Researcher: The target is a DUF493 family protein: MREIDFSEAQKDGKGFQFPGEFEITAIGNANAGLDKHVPVLLHRIGLEVLHETLSTKLTPAGNYQSVTVSFIAQTREKYLEAHSTLRADANIRFTM

The starting nanobody, numbered sequentially, is: QWQLVESGGGLVQAGGSLRLSCTASGRIDSEVWAGWYRQTAGNEREWVAFIDFDGNTNYADSVKGRFTISRDNAKNTVYLQMNSLKPEDTAVYYCARVVFDDDSKKVTDYWGQGTPVTVSS

Structure prediction before any mutation:
């Protein structure tokens, strides 16, 4: 069961509400298993990963892979930590 | 649609410098990063450097402190400044420009033709 109750979300003045469900896309090296690695990185920092939302695509030349997945963040700090953690990985070049 | 034109390669003595350029023939919307790779015969392509949309850069350990990636958005050009060149830097250098469409979730990579760099001892 998902533990998030959106009715208790705290407004932050930028339109984001916490706790909340957020989507992140990581793009990096195709041969690095990012589809398995990204969820592990997010879980390692304590985020609830919605594995059923996971999708991945390859570039036409096959050199890069995008991984899109949703997660629950309780605070803005945890939301930002998702991005910084993924961007610190050697095989991830960009997140948005 | 876009074509990437690489230039600036050639023959140089060890210790010398070259600046590679990667110019797009048109404006690239939704570019998320650009990078340089290199390849020697019979080996897999090796990543060298990248610069992302926000201007963050990173480098392979073998080139840190010697190579600098930069971008001139007005010219649709990405540069690789290569200083203190060594014979082991001899390779064909490839530029890559990567585009991501957040609406469709499509990611596309565009590659230049390759520019040879030879560093003689």
């Amino acid at each position: 069961m998902r533990e998030i109750d959106f009715s208790e979300a705290q407004k932050d003045g930028k339109g984001f509400q916490f706790p909340g469900e957020f989507e992140i896309t990581a793009i990096g090296n195709a041969n690095a298993g990012l589809d398995k690695h990204v969820p592990v990185l997010l879980h390692r920092i304590g985020l609830e990963v919605l594995h059923e939302t996971l999708s991945t695509k390859l570039t036409p030349a096959g050199n890069y892979q995008s991984v899109t997945v949703s997660f629950i963040a309780q605070t803005r700090e945890k939301y930002l930590e998702a991005h910084s953690t993924l961007r610190a990985d050697a095989n991830i070049r960009f997140t948005m | 649609q876009w074509q990437l034109v690489e230039s600036g390669g050639g023959l140089v003595q060890a210790g010398g410098s070259l600046r590679l350029s990667c110019t797009a023939s048109g404006r690239i919307d939704s570019e998320v990063w650009a990078g340089w790779y290199r390849q020697t015969a019979g080996n897999e392509r090796e990543w060298v450097a990248f610069i992302d949309f926000d201007g963050n850069t990173n480098y392979a350990d073998s080139v840190k402190g010697r190579f600098t990636i930069s971008r001139d958005n007005a010219k649709n050009t990405v540069y690789l400044q290569m200083n203190s060149l060594k014979p082991e830097d001899t390779a064909v250098y490839y530029c890559a420009r990567v585009v991501f469409d957040d609406d469709s979730k499509k990611v596309t990579d565009y590659w230049g033709q390759g520019t040879p760099v030879t560093v003689s001892s």

Modeller: All structures and binding effects here are predictions, so experiments might show otherwise.

Researcher: Will swapping the binder's aspartate 54 to glutamate and valine 98 to lysine weaken binding?

Modeller: Yes, predicted binding is worse. Asp54 forms a salt bridge with target Arg87, and Val98 rests against target Tyr64. The mutant has no reliable placement, but a charge at that nonpolar contact may be costly. The starting design remains our template.

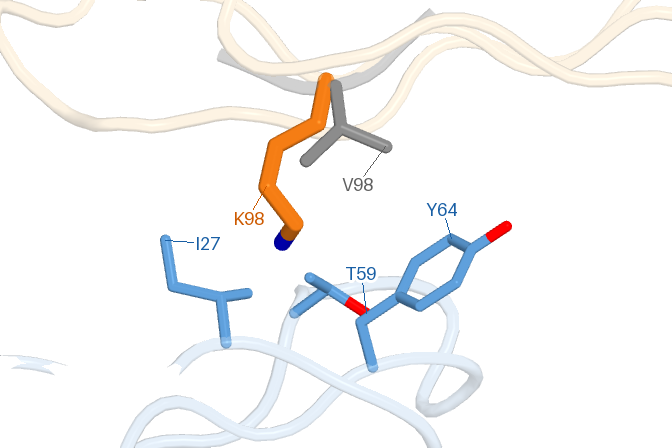
Valine 98 (gray) to lysine (orange), overlaid on the template's pose, with target Ile27, Thr59 and Tyr64 (blue). Each close-up shows one of several predicted models, with close polar atoms joined by dashes; the description keeps to bonds found in a majority of the models.

Researcher: Do valine 32 to tyrosine and phenylalanine 53 to methionine improve the fit?

Modeller: No, modelled binding worsens. Both original residues touch target Phe94. Extra bulk or the lost ring could disturb that cluster, though the new contacts are uncertain.

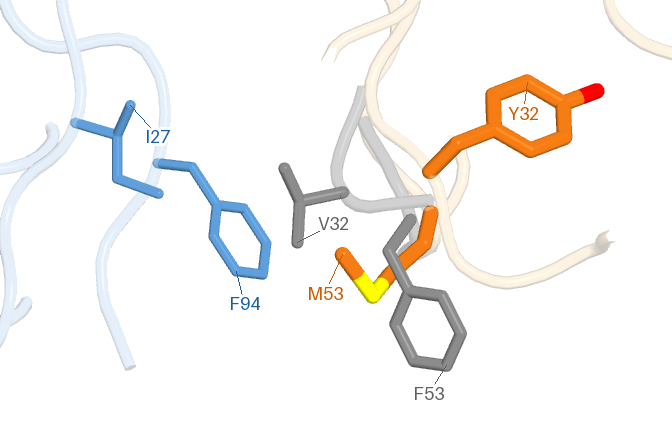
Valine 32 to tyrosine and phenylalanine 53 to methionine, overlaid near target Ile27 and Phe94.

Researcher: What should I expect from valine 107 to aspartate and aspartate 109 to tyrosine?

Modeller: Weaker predicted binding. Val107 lies against target Ile27, Thr59 and Ser66, while Asp109 hydrogen-bonds to target Thr59, Asn63 and the Ala61 backbone. No dependable pose emerges; burying a charge or disrupting those bonds could be responsible.

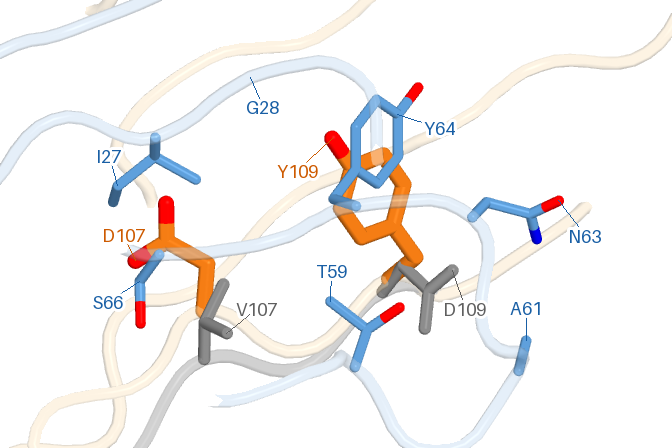
Valine 107 to aspartate and aspartate 109 to tyrosine, overlaid near target Ile27, Thr59 and Asn63.

Researcher: Will the mutant with valine 98 to methionine and phenylalanine 100 to glutamine bind worse?

Modeller: Yes, it is predicted to. Val98 meets target Tyr64, and Phe100 covers target Thr25, Ile27 and Met96. Polar glutamine may suit that largely nonpolar patch poorly, but the mutant's placement is unresolved.

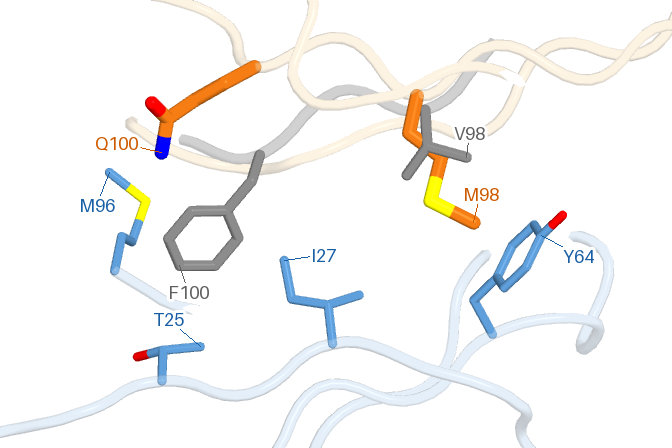
Valine 98 to methionine and phenylalanine 100 to glutamine, overlaid near target Ile27, Tyr64 and Met96.

Researcher: Do valine 98 to isoleucine and aspartate 109 to phenylalanine improve complementarity?

Modeller: No, computed binding worsens, with no trustworthy pose. Both original residues touch target Tyr64. Isoleucine is a modest change, whereas phenylalanine cannot make aspartate's side-chain hydrogen bonds, though either swap could contribute.

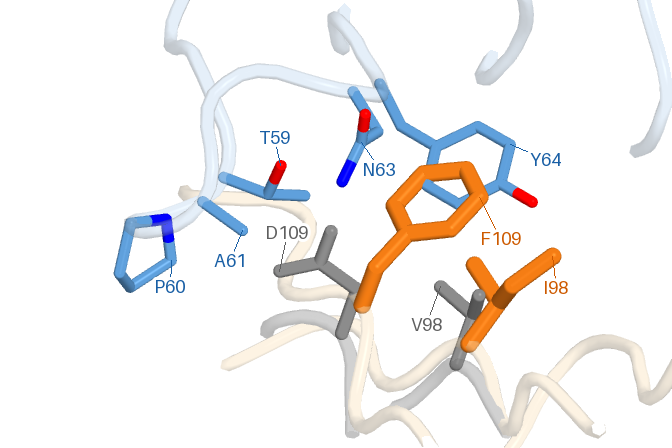
Valine 98 to isoleucine and aspartate 109 to phenylalanine, overlaid near target Thr59, Asn63 and Tyr64.

Researcher: What is the expected effect of valine 107 to tyrosine with aspartate 109 to tyrosine?

Modeller: It is expected to diminish binding. Both positions contact target Thr59, where two large rings might crowd each other. The new arrangement is unclear.

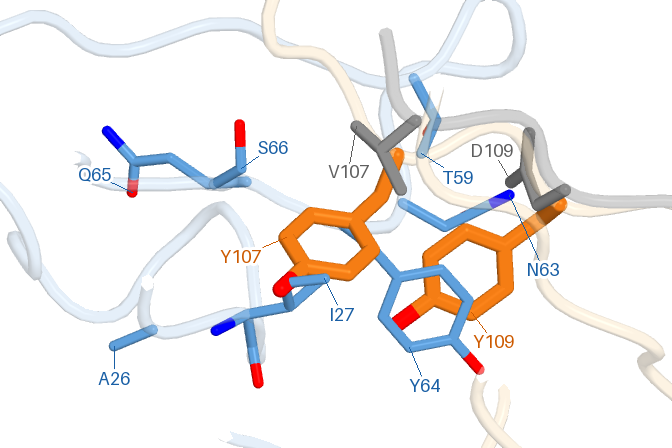
Valine 107 and aspartate 109 to tyrosines, overlaid near target Ile27, Thr59 and Tyr64.

Researcher: Will aspartate 54 to glutamate with lysine 105 to asparagine bind worse?

Modeller: Yes, in the prediction. The template has salt bridges from Asp54 to target Arg87 and from Lys105 to target Glu23. Glutamate lengthens one partner and asparagine neutralizes another, so either bridge might suffer, but there is no firm pose to check.

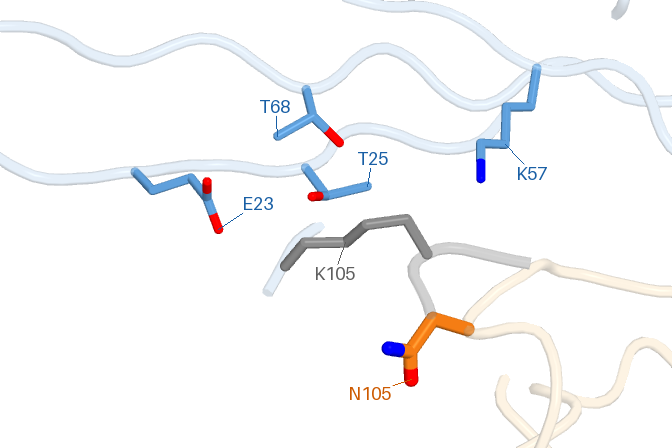
Lysine 105 to asparagine, overlaid near target Glu23, Thr25 and Lys57.

Researcher: Do aspartate 54 to tyrosine and valine 107 to isoleucine improve the fit?

Modeller: Yes, predicted binding improves. Position 54 trades its salt bridge for packing against target Phe6 and Phe94. Ile107 keeps valine's contacts and also reaches target Lys57 and Leu58, although binder Thr108 leaves target Pro60. Broader nonpolar contact plausibly outweighs the losses, but neither swap can be credited alone. Both enter the template.

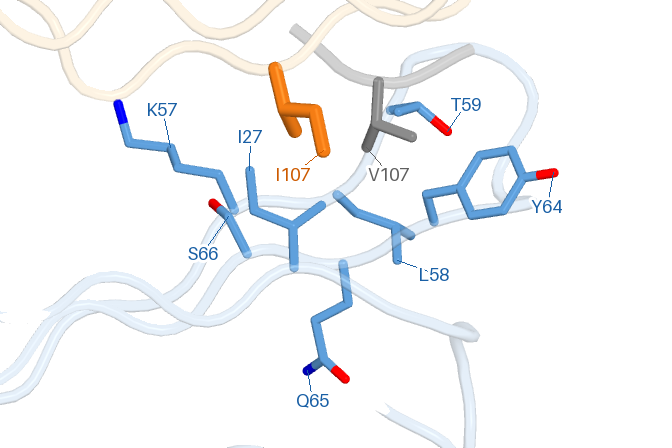
Valine 107 to isoleucine, with target Ile27, Lys57, Leu58 and Thr59.

Researcher: What should phenylalanine 53 to tryptophan and lysine 105 to leucine do?

Modeller: They are expected to weaken binding greatly, and the pose becomes uncertain. Tryptophan may be too large beside target Phe94, and leucine cannot pair with the charge of target Glu23.

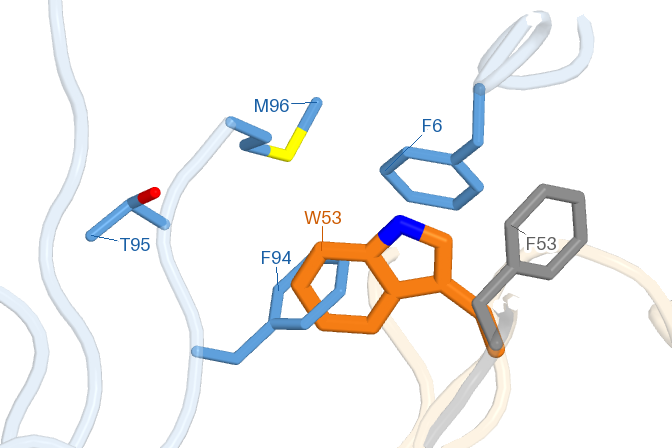
Phenylalanine 53 to tryptophan, overlaid near target Phe6 and Phe94.

Researcher: Is the tryptophan 33 to phenylalanine mutant going to bind worse?

Modeller: No, it is predicted to bind better, and becomes the template. Phe33 touches the same target residues: Ile27, Tyr64, Arg93 and Phe94. Compared with the previous template, binder Asp109 gains a hydrogen bond to the target's Ala61 backbone and loses one to Asn63. The smaller ring may settle more easily, but the contacts do not clearly explain the gain.

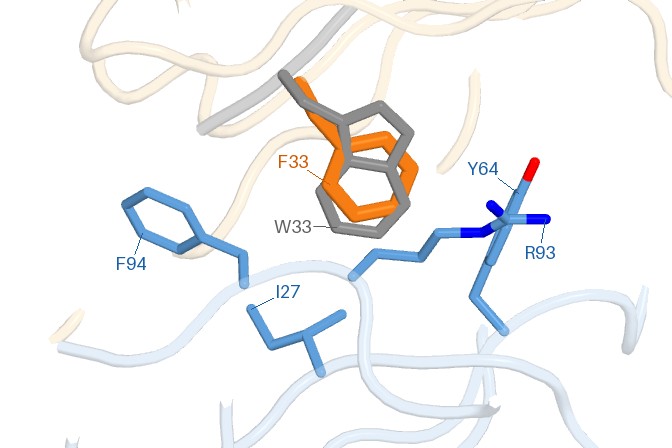
Tryptophan 33 to phenylalanine, with target Ile27, Tyr64, Arg93 and Phe94.

Researcher: Do lysine 105 to asparagine and aspartate 109 to asparagine improve complementarity?

Modeller: No, modelled binding is far worse, without a reliable placement. Removing these charges could cost the salt bridge to target Glu23 and alter the hydrogen bonds to target Thr59 and Ala61.

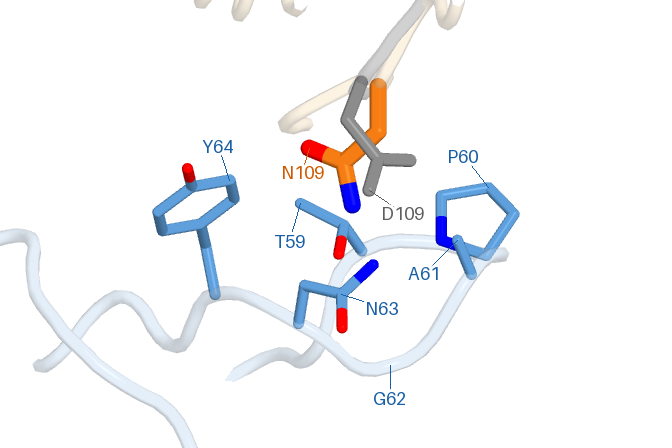
Aspartate 109 to asparagine, overlaid near target Thr59, Ala61 and Asn63.

Researcher: What is the expected effect of serine 104 to aspartate?

Modeller: Much weaker predicted binding. Ser104, in CDR3, only grazes target Lys57. An acid near lysine might look attractive, yet the mutant has no convincing pose, and the contacts do not explain the drop.

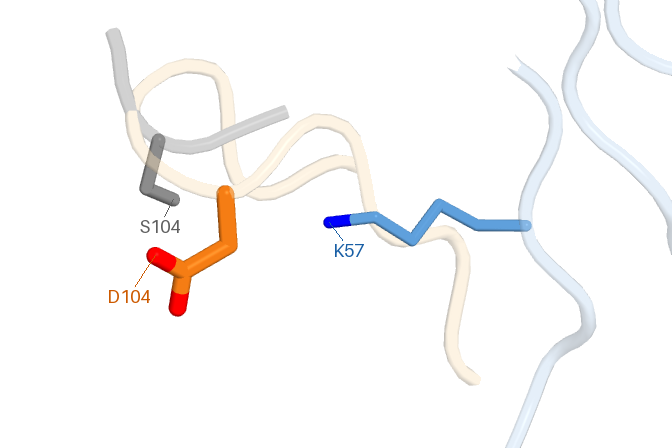
Serine 104 to aspartate, overlaid near target Lys57.

Researcher: Will arginine 27 to tyrosine and phenylalanine 100 to isoleucine weaken binding?

Modeller: Yes, computed binding is worse. Binder Arg27 touches target Met1, whereas tyrosine finds no lasting partner. Ile100 keeps target Met96 but loses Thr25, Ile27 and Ser66. Elsewhere, binder Val32 gains target Ile27, binder Ile107 exchanges target Lys57 for Tyr64 and Gln65, and binder Asp102 escapes the like charge of target Glu23. These shifts apparently cannot repay the lost packing.

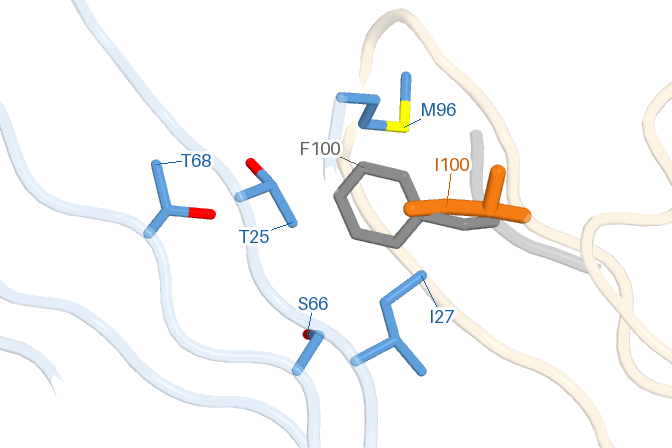
Phenylalanine 100 to isoleucine, with target Thr25, Ile27, Ser66 and Met96.

Researcher: Does aspartate 109 to serine improve the fit?

Modeller: No, predicted binding worsens sharply, and this single swap isolates position 109. The new contacts are unknown, but serine may lack the reach and charge to hold target Thr59 and the Ala61 backbone.

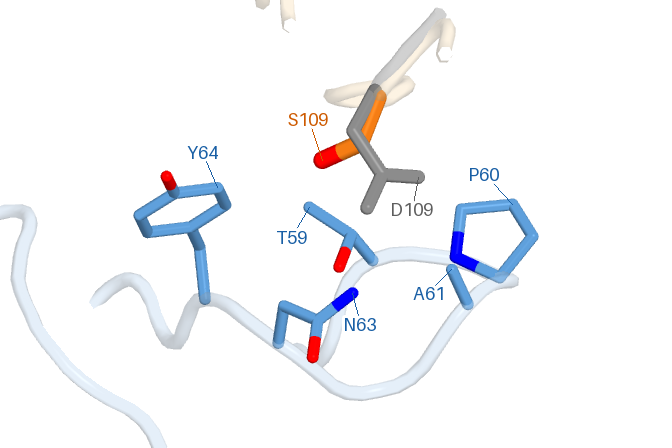
Aspartate 109 to serine, overlaid near target Thr59 and Ala61.

Researcher: What should I expect from aspartate 29 to tryptophan and aspartate 109 to methionine?

Modeller: A large predicted loss of binding. Asp29, in CDR1, merely brushes target Arg2, while Asp109 makes hydrogen bonds that methionine cannot replace. That could explain it, though without a settled pose the tryptophan may also matter.

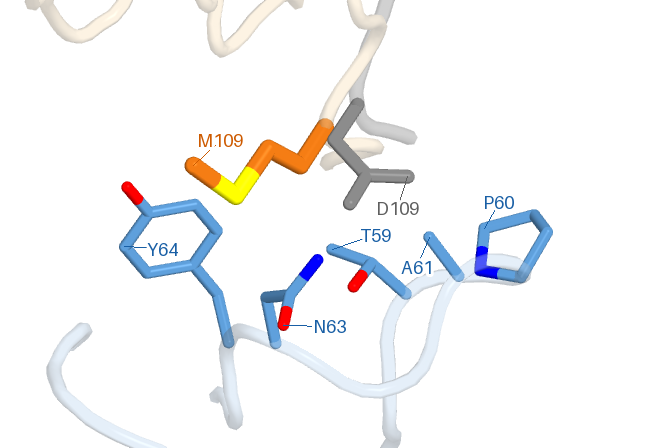
Aspartate 109 to methionine, overlaid near target Thr59, Ala61 and Tyr64.

Researcher: Will asparagine 56 to tyrosine with lysine 106 to aspartate bind worse?

Modeller: No, modelled binding is better, and both swaps join the template. Position 56 has no stable target contact before or after. Lys106 also lacks one, but Asp106 forms a salt bridge with target Lys57, and binder Ser104 gains a backbone hydrogen bond to that lysine. Charge pairing is a plausible reason, although the swaps are not separated.

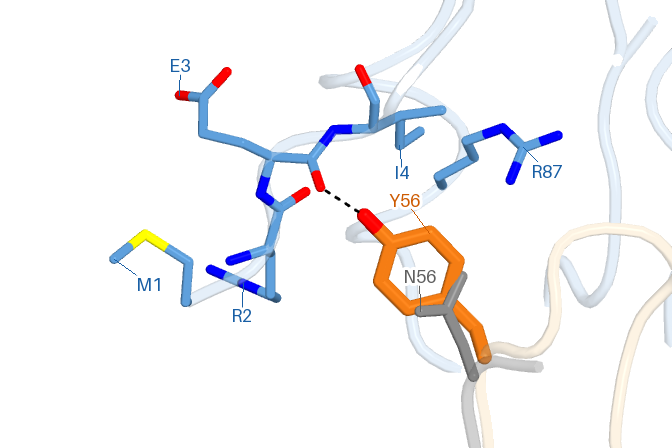
Asparagine 56 to tyrosine, with target Met1, Arg2, Glu3, Ile4 and Arg87.

Researcher: Which design is best overall?

Modeller: The one carrying Phe33, Tyr54, Tyr56, Asp106 and Ile107. It is predicted to bind far better than the start, with moderate confidence in its interface: QWQLVESGGGLVQAGGSLRLSCTASGRIDSEVFAGWYRQTAGNEREWVAFIDFYGYTNYADSVKGRFTISRDNAKNTVYLQMNSLKPEDTAVYYCARVVFDDDSKDITDYWGQGTPVTVSS

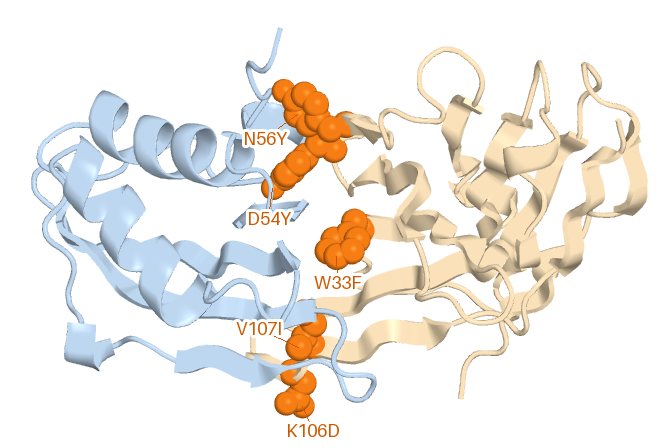
The final complex, with the target pale blue, the binder pale orange and side chains that differ from the start as orange spheres.

Researcher: What does this target want from a binder?

Modeller: The predictions favor nonpolar and aromatic cover over its strands. Binder Val32, Phe33, Phe53 and Tyr54 surround target Phe94, with Tyr54 now also meeting target Ala9 and Gln10. Binder Phe100 and Ile107 cover target Ile27, and Val98 meets target Tyr64. The unchanged framework contributes too: Tyr37 hydrogen-bonds to target Tyr64, while Trp47 and Phe50 lie against target Arg93.

They also favor precisely placed CDR3 charges: Lys105 for target Glu23, Asp106 for target Lys57, and especially Asp109 for hydrogen bonding to target Thr59. Every mutant replacing Asp109 is predicted to bind worse, as is the one with aspartate at 104. Less directly, since the evidence comes from paired swaps, the predictions discourage charges at 98 or 107, a neutral residue at 105, and replacing Phe53 or Phe100.